Scientist: The target is a type II toxin-antitoxin system HicB family antitoxin from Acidobacteriota, possibly a single domain.

Target sequence: MKNHVFNIVVEEDEHEDGRPAFRAYCPALESMGAATWGDTREEAIKHIGEVLHIIVDELSEEGKEIPPDALISSTRSSAVSVSV

Starting nanobody, numbered sequentially: QVQLVESGGGLVQPGGSLRLSCAASRSLTSSIQLGWYRQAPGKERESVASHGGGGFTDYADSVKGRFTISRDNAKNTVYLQMNSLKPEDTAVYYCTTIDFDRGTSSWGQGTQVTVSS

The predicted pose of the binder on its target:
């Protein structure tokens, strides 16, 4: 298993009923479904990590590479990271 | 795992509407994110819409204002209402789940939507 560090954004958002939420997404992979939510910032980060794990597994099964602009230098950076 | 069965696809003229349904084999809880993806011939699969357990929704820019995802917990069913359809919406549409409590995901087998005059 490779360890990849993804460039993600976490921003304030809300549920349909107006309750506060957080949106987390990976811009480079948004078209592949790399966007999710959480009731807290920490939950949203956890959820986007699980989503990215699923996407990476799907790319691997199809023999496809992760787009380079989705990644931060995977082994050398302490920026916002998501385990996959 | 959760079994997902899509229905409601078909042939429709540009500007028309379709409603896709996805029946799930078990209860849809607040820990389950629902999604719709689509894949056109020769193209990569892309996310269309998602619905979080608490009512959070997200849409691809290309469908915002035209498509609406919803869920009916009494029927264990998720819907995609597609309005103002365009030829570019032609694709196989897949229903998906992500169960954050179990760490699992599921996909349906897809339903064909064809938008052509």
């Amino acid at each position: 298993m490779k360890n990849h560090v993804f460039n993600i954004v976490v921003e304030e958002d809300e549920h349909e009923d107006g309750r506060p939420a957080f949106r987390a997404y990976c811009p480079a992979l948004e078209s592949m479904g790399a966007a999710t939510w959480g009731d807290t910032r920490e939950e949203a980060i956890k959820h986007i990590g699980e989503v990215l794990h699923i996407i990476v597994d799907e790319l691997s099964e199809e023999g496809k590479e992760i787009p380079p602009d989705a990644l931060i230098s995977s082994t050398r950076s302490s920026a916002v990271s998501v385990s996959v | 795992q959760v079994q997902l069965v899509e229905s409601g696809g078909g042939l429709v003229q540009p500007g028309g509407s379709l409603r896709l349904s996805c029946a799930a084999s078990r209860s849809l809880t607040s820990s389950i994110q629902l999604g719709w993806y689509r894949q056109a011939p020769g193209k990569e699969r892309e996310s269309v819409a998602s619905h979080g357990g608490g009512g959070f929704t997200d849409y691809a820019d290309s469908v915002k204002g035209r498509f609406t995802i919803s869920r009916d917990n009494a029927k264990n069913t998720v819907y995609l209402q597609m309005n103002s359809l365009k030829p570019e919406d032609t694709a196989v549409y897949y229903c998906t789940t992500i169960d954050f409590d179990r760490g699992t995901s599921s996909w349906g087998q897809g339903t064909q939507v064809t938008v052509s005059s």

Every effect on binding described here, like every structure, comes from computation rather than experiment.

What does Q33Y do? The binder's Q33, in CDR1, hydrogen-bonds to target T36.

Colleague: It is predicted to be severely damaging. No reliable binding pose emerges, so I can only suggest that the ring fits poorly where glutamine did.

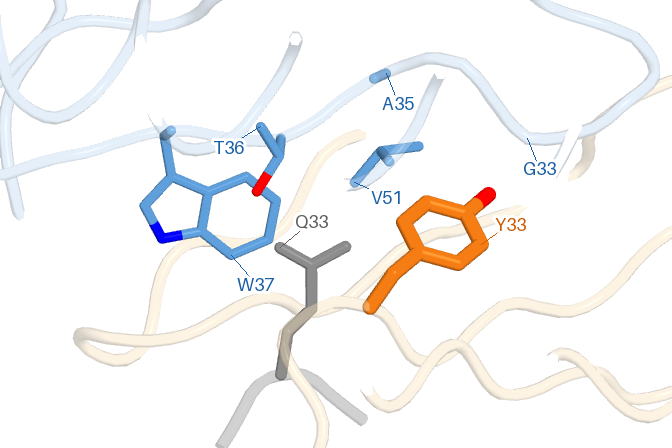
Q33Y near target A35, T36 and W37, with the old side chain gray, the new one orange and target residues blue. Here and below, any dashes link polar atoms that lie close in one sampled model; the text counts only contacts that most of the models share.

Scientist: And F100L in CDR3? The phenylalanine rests against target helix residues H47, E50 and V51.

Colleague: Predicted binding is improved, making this the incumbent. Leucine keeps only the H47 contact, so extra packing is not the explanation. A smaller side chain may sit more comfortably against the helix.

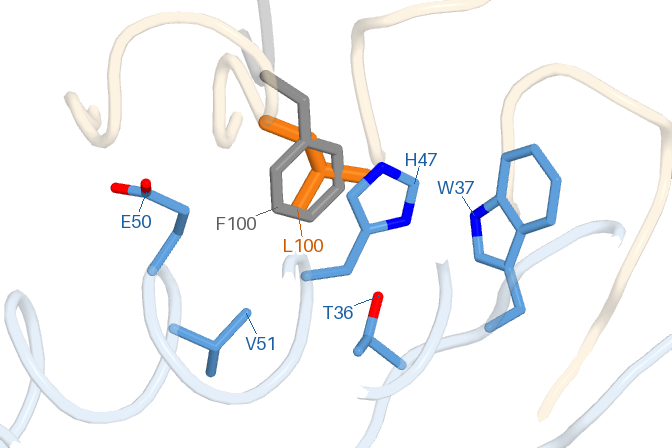
F100L beside target H47, E50 and V51.

Scientist: In CDR2, F56 packs against target D13, R23 and W37, and T57 against E16. What about F56H/T57Y?

Colleague: The pair is predicted to be damaging. Histidine hydrogen-bonds to target D13 and tyrosine to E16, but the framework loses its salt bridges to target E62 and K64. Those losses may outweigh the gains, though neither swap can be blamed individually.

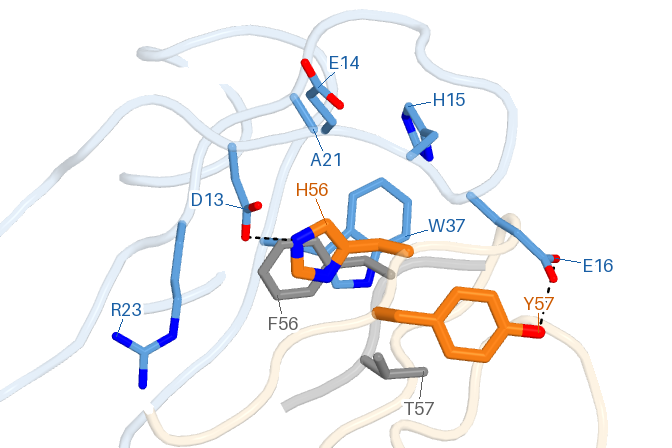
F56H/T57Y with target D13, E16, R23 and W37.

Scientist: Suppose that same F56 is changed alone, as F56N?

Colleague: Predicted binding is sharply reduced, and the model finds no convincing pose. This incumbent may depend on the ring's packing across the target strands.

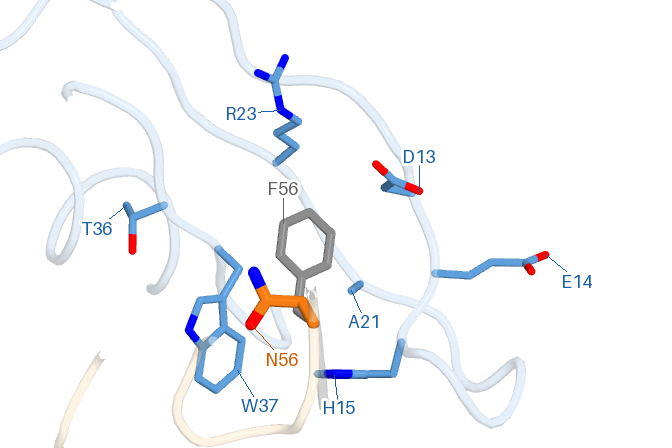
F56N laid onto the earlier design's pose, near target D13, R23 and W37.

Scientist: How does D58S/D101S fare? Binder D58 forms a salt bridge with target R23 but lies near the like-charged E30, while D101 only grazes target K46.

Colleague: Predicted binding is reduced. S58 hydrogen-bonds to target D13, S101 has no lasting contact, and the binder shifts, separating its Y37 from target M32. That rearrangement could be the cost.

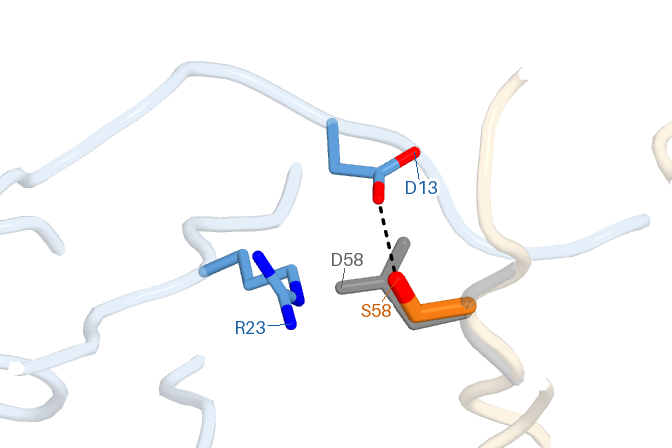
D58S near target D13 and R23, with the old binder laid onto the new pose.

Scientist: Take those positions 56 and 101 together, with their strand packing and faint K46 contact: F56Y/D101G?

Colleague: It is predicted to be tolerated, and the incumbent stays. Tyrosine spreads over more of the target strands and hydrogen-bonds to D13, while the glycine backbone bonds to target E50. Binder Q33 loses a bond to the target A35 backbone, perhaps offsetting these additions.

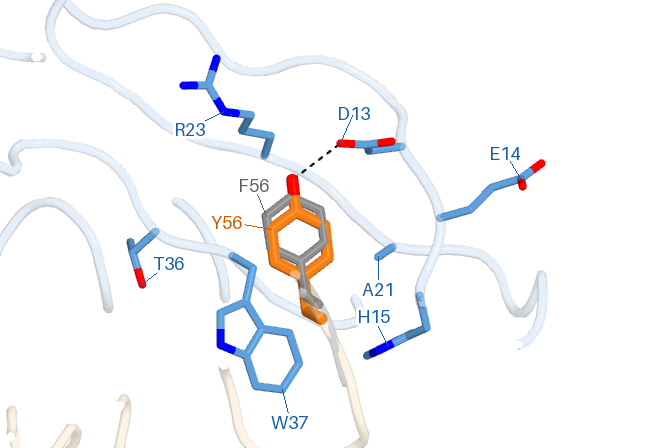
F56Y among target D13, H15, A21, R23 and W37.

Scientist: S105 in CDR3 lies against target I54. What happens with S105R?

Colleague: That swap is predicted to be advantageous and joins F100L in the incumbent. Arginine still packs on target I54 and adds a salt bridge to E58. A long chain with a positive tip plausibly suits a helix offering both a hydrophobic patch and an acid.

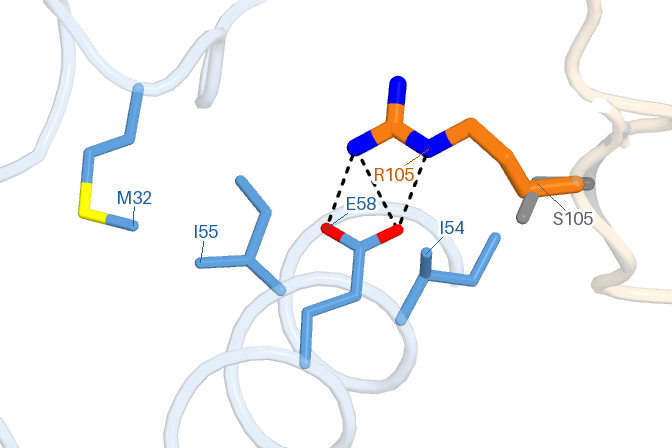
S105R beside target I54 and E58.

Scientist: What about S31R? The binder's S31, in CDR1, has no consistent target contact.

Colleague: Predicted binding is greatly reduced. Arginine does hydrogen-bond to target H47 and pair with E50, but CDR2 loses backbone bonds to target E16 and R19, and binder R45 loses target E62. Reaching the new partners may pull the binder away from existing ones.

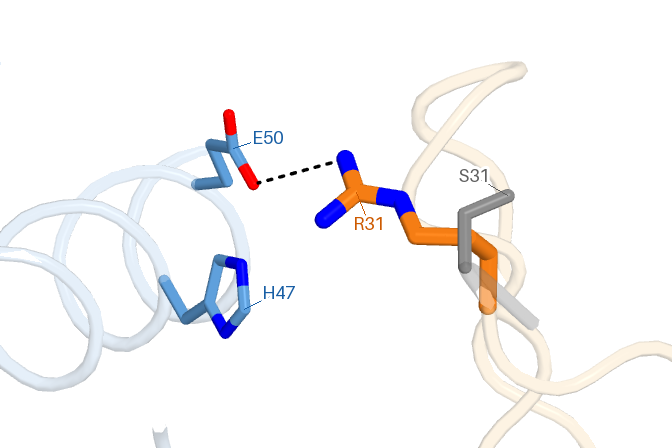
S31R with target H47 and E50.

Scientist: How does F56N behave in this incumbent, where F56 touches target D13, E14, A21, R23 and W37?

Colleague: Here predicted binding is essentially unchanged, and the swap is not kept. Asparagine bonds to the target E14 backbone and packs on W37. Only S105R distinguishes this design from the earlier F56N, so the added grip on the helix may make the ring dispensable.

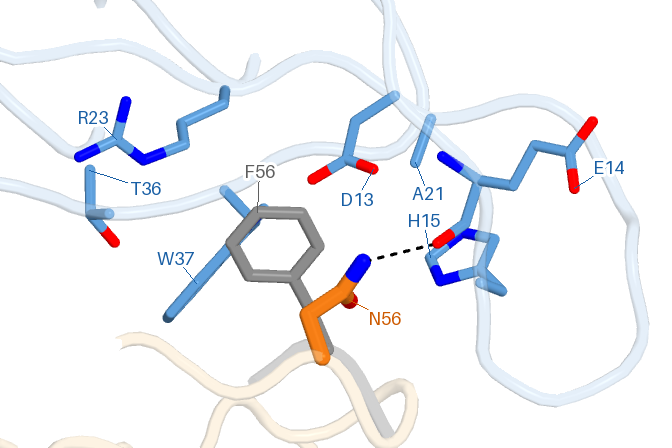
F56N near target E14 and W37.

Scientist: And D58N, given the aspartate's salt bridge to target R23 and its proximity to E30?

Colleague: It is predicted to be tolerated, without displacing the incumbent. Asparagine hydrogen-bonds to target R23. Giving up the ion pair may be balanced by relieving repulsion from target E30.

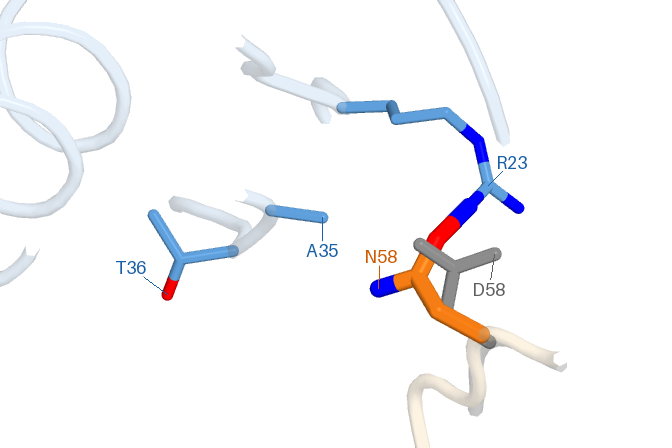
D58N beside target R23.

Scientist: Binder I32 makes no regular target contact, and F56 still covers the strands. What does I32D/F56L give?

Colleague: Predicted binding is improved, and both swaps enter the incumbent. D32 also has no steady partner, while leucine packs against target D13, H15, A21 and W37. Binder Q33 and S50 now reach target W37 too, and G54 bonds to the target E16 backbone. Closer seating around that tryptophan may help, but the two swaps' contributions cannot be separated.

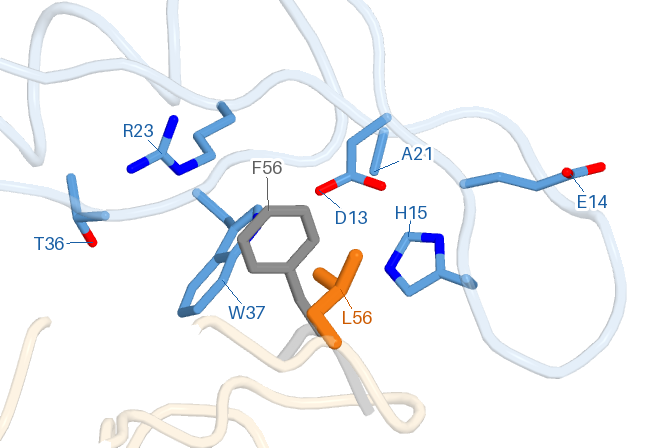
F56L among target D13, H15, A21 and W37.

Scientist: Binder Q33 now hydrogen-bonds to target T36 and the A35 backbone, and packs on T36 and W37. What does Q33Y do here?

Colleague: Again it is predicted to be strongly damaging. Tyrosine lies against target A35 and W37 but makes neither hydrogen bond, and backbone bonds to target S31 and E16 disappear. Glutamine's amide seems suited to this strand in a way the ring is not.

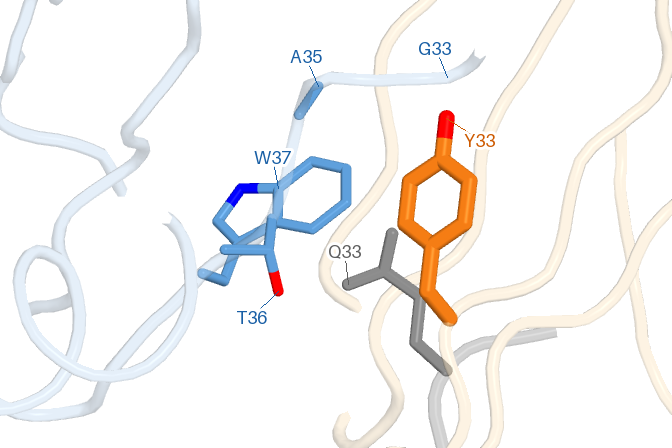
Q33Y near target A35, T36 and W37.

Scientist: How about G53I/L100R? Binder G53 just brushes target H15, and L100 rests on H47.

Colleague: Predicted binding is much reduced. Isoleucine packs on target W37 and G38, and arginine keeps H47 while pairing with E50. However, binder R105 leaves target I54, and the E62 salt bridge and E16 backbone bond go. Added bulk at either position could be unseating the binder.

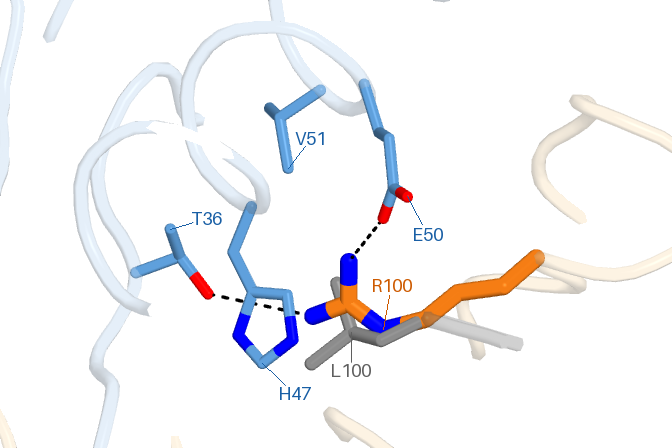
L100R beside target H47 and E50.

Scientist: Binder R105 contacts both target I54 and E58. What follows from R105Q?

Colleague: The swap is predicted to be damaging. Glutamine gives up both contacts and bonds to the target M32 backbone, which binder Y37 no longer holds. Losing the positive charge is a likely cause.

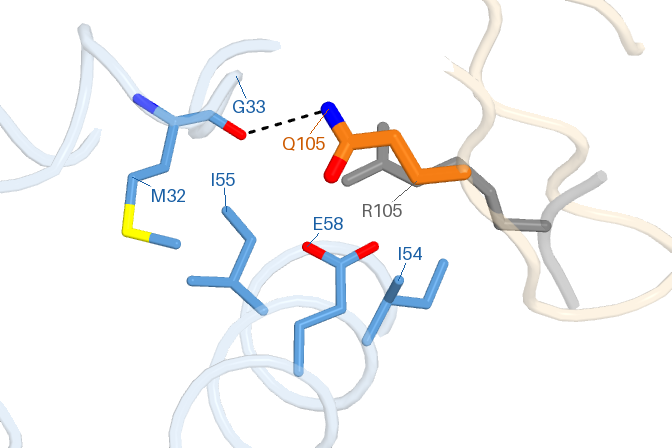
R105Q with target M32, I54 and E58.

Scientist: And R105K, against those same two helix residues?

Colleague: Predicted binding is about unchanged, so arginine remains. Lysine preserves the packing on target I54 and the salt bridge to E58, supporting the idea that length and charge matter more than arginine itself.

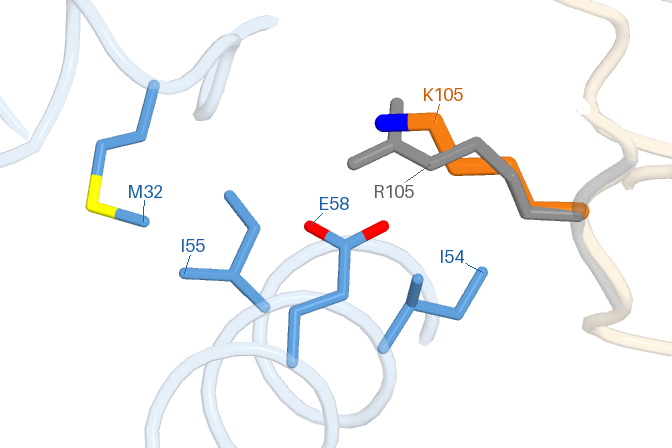
R105K beside target I54 and E58.

Scientist: What of D58Y? The aspartate pairs with target R23, sits near E30 and now touches W37.

Colleague: It is predicted to be damaging. Tyrosine packs on target E30 and W37 but makes no bond to R23. Since asparagine kept a bond there and was tolerated, a compact polar partner for that arginine seems preferable.

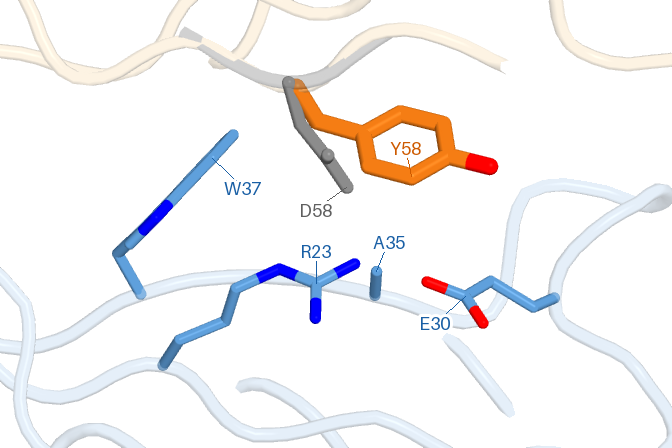
D58Y near target R23, E30 and W37.

Scientist: Consider Q33F/G52W. Binder Q33 bonds to target A35 and T36, while G52 hardly reaches target W37.

Colleague: Predicted binding is heavily reduced. Tryptophan packs on target W37, but phenylalanine only skims A35, and binder R105 and W107 lose contacts with the helix. This fits the poor showing of tyrosine at 33, although G52W may contribute.

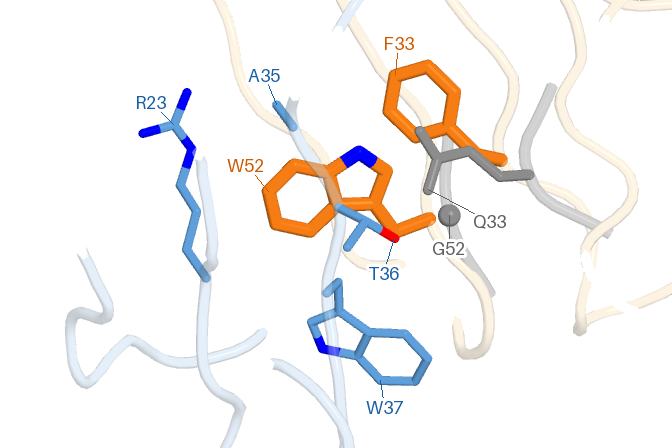
Q33F/G52W with target A35, T36 and W37.

Scientist: Binder G54 makes a backbone-to-backbone bond with target E16. What does G54S change?

Colleague: It is predicted to be tolerated, and the incumbent stands. Serine retains that bond and touches target H15. A backbone interaction can presumably accommodate a small side chain.

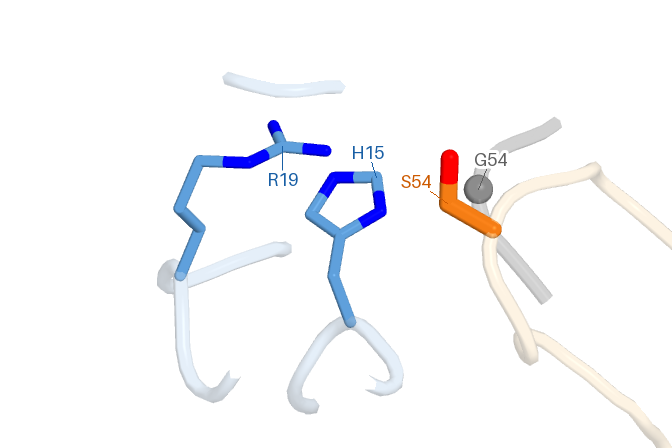
G54S near target H15.

Scientist: Which design is best overall?

Colleague: I32D/F56L/F100L/S105R, with predicted binding greatly improved over the start and a confidently modelled interface.

Its sequence is: QVQLVESGGGLVQPGGSLRLSCAASRSLTSSDQLGWYRQAPGKERESVASHGGGGLTDYADSVKGRFTISRDNAKNTVYLQMNSLKPEDTAVYYCTTIDLDRGTRSWGQGTQVTVSS

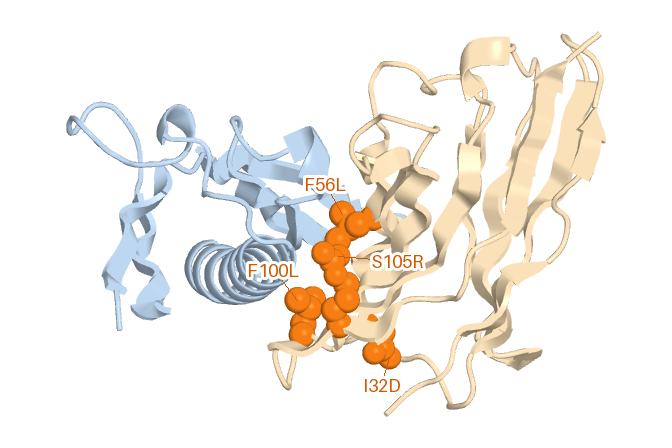
The final complex, target pale blue and binder pale orange, with side chains that differ from the start as orange spheres.

Scientist: So what does this target want from a binder?

Colleague: Along the target helix, the predictions favor a long, positive side chain at binder 105, spanning target I54 and E58, and leucine over phenylalanine at 100, against target H47. On the strands, they favor glutamine at 33, bonding to target A35 and T36, and aspartate or asparagine at 58, facing target R23. Position 56 is more permissive once R105 is present, with leucine packing on target W37 in the best design. Glycine or serine works at 54.

The modelled framework also carries the interface: binder Y37 holds target M32, E44 and R45 pair with target K64 and E62, and W107 bonds to target E58. The predictions argue against rings at binder 33, tyrosine at 58, arginine at 31, and new contacts gained at the expense of these established ones.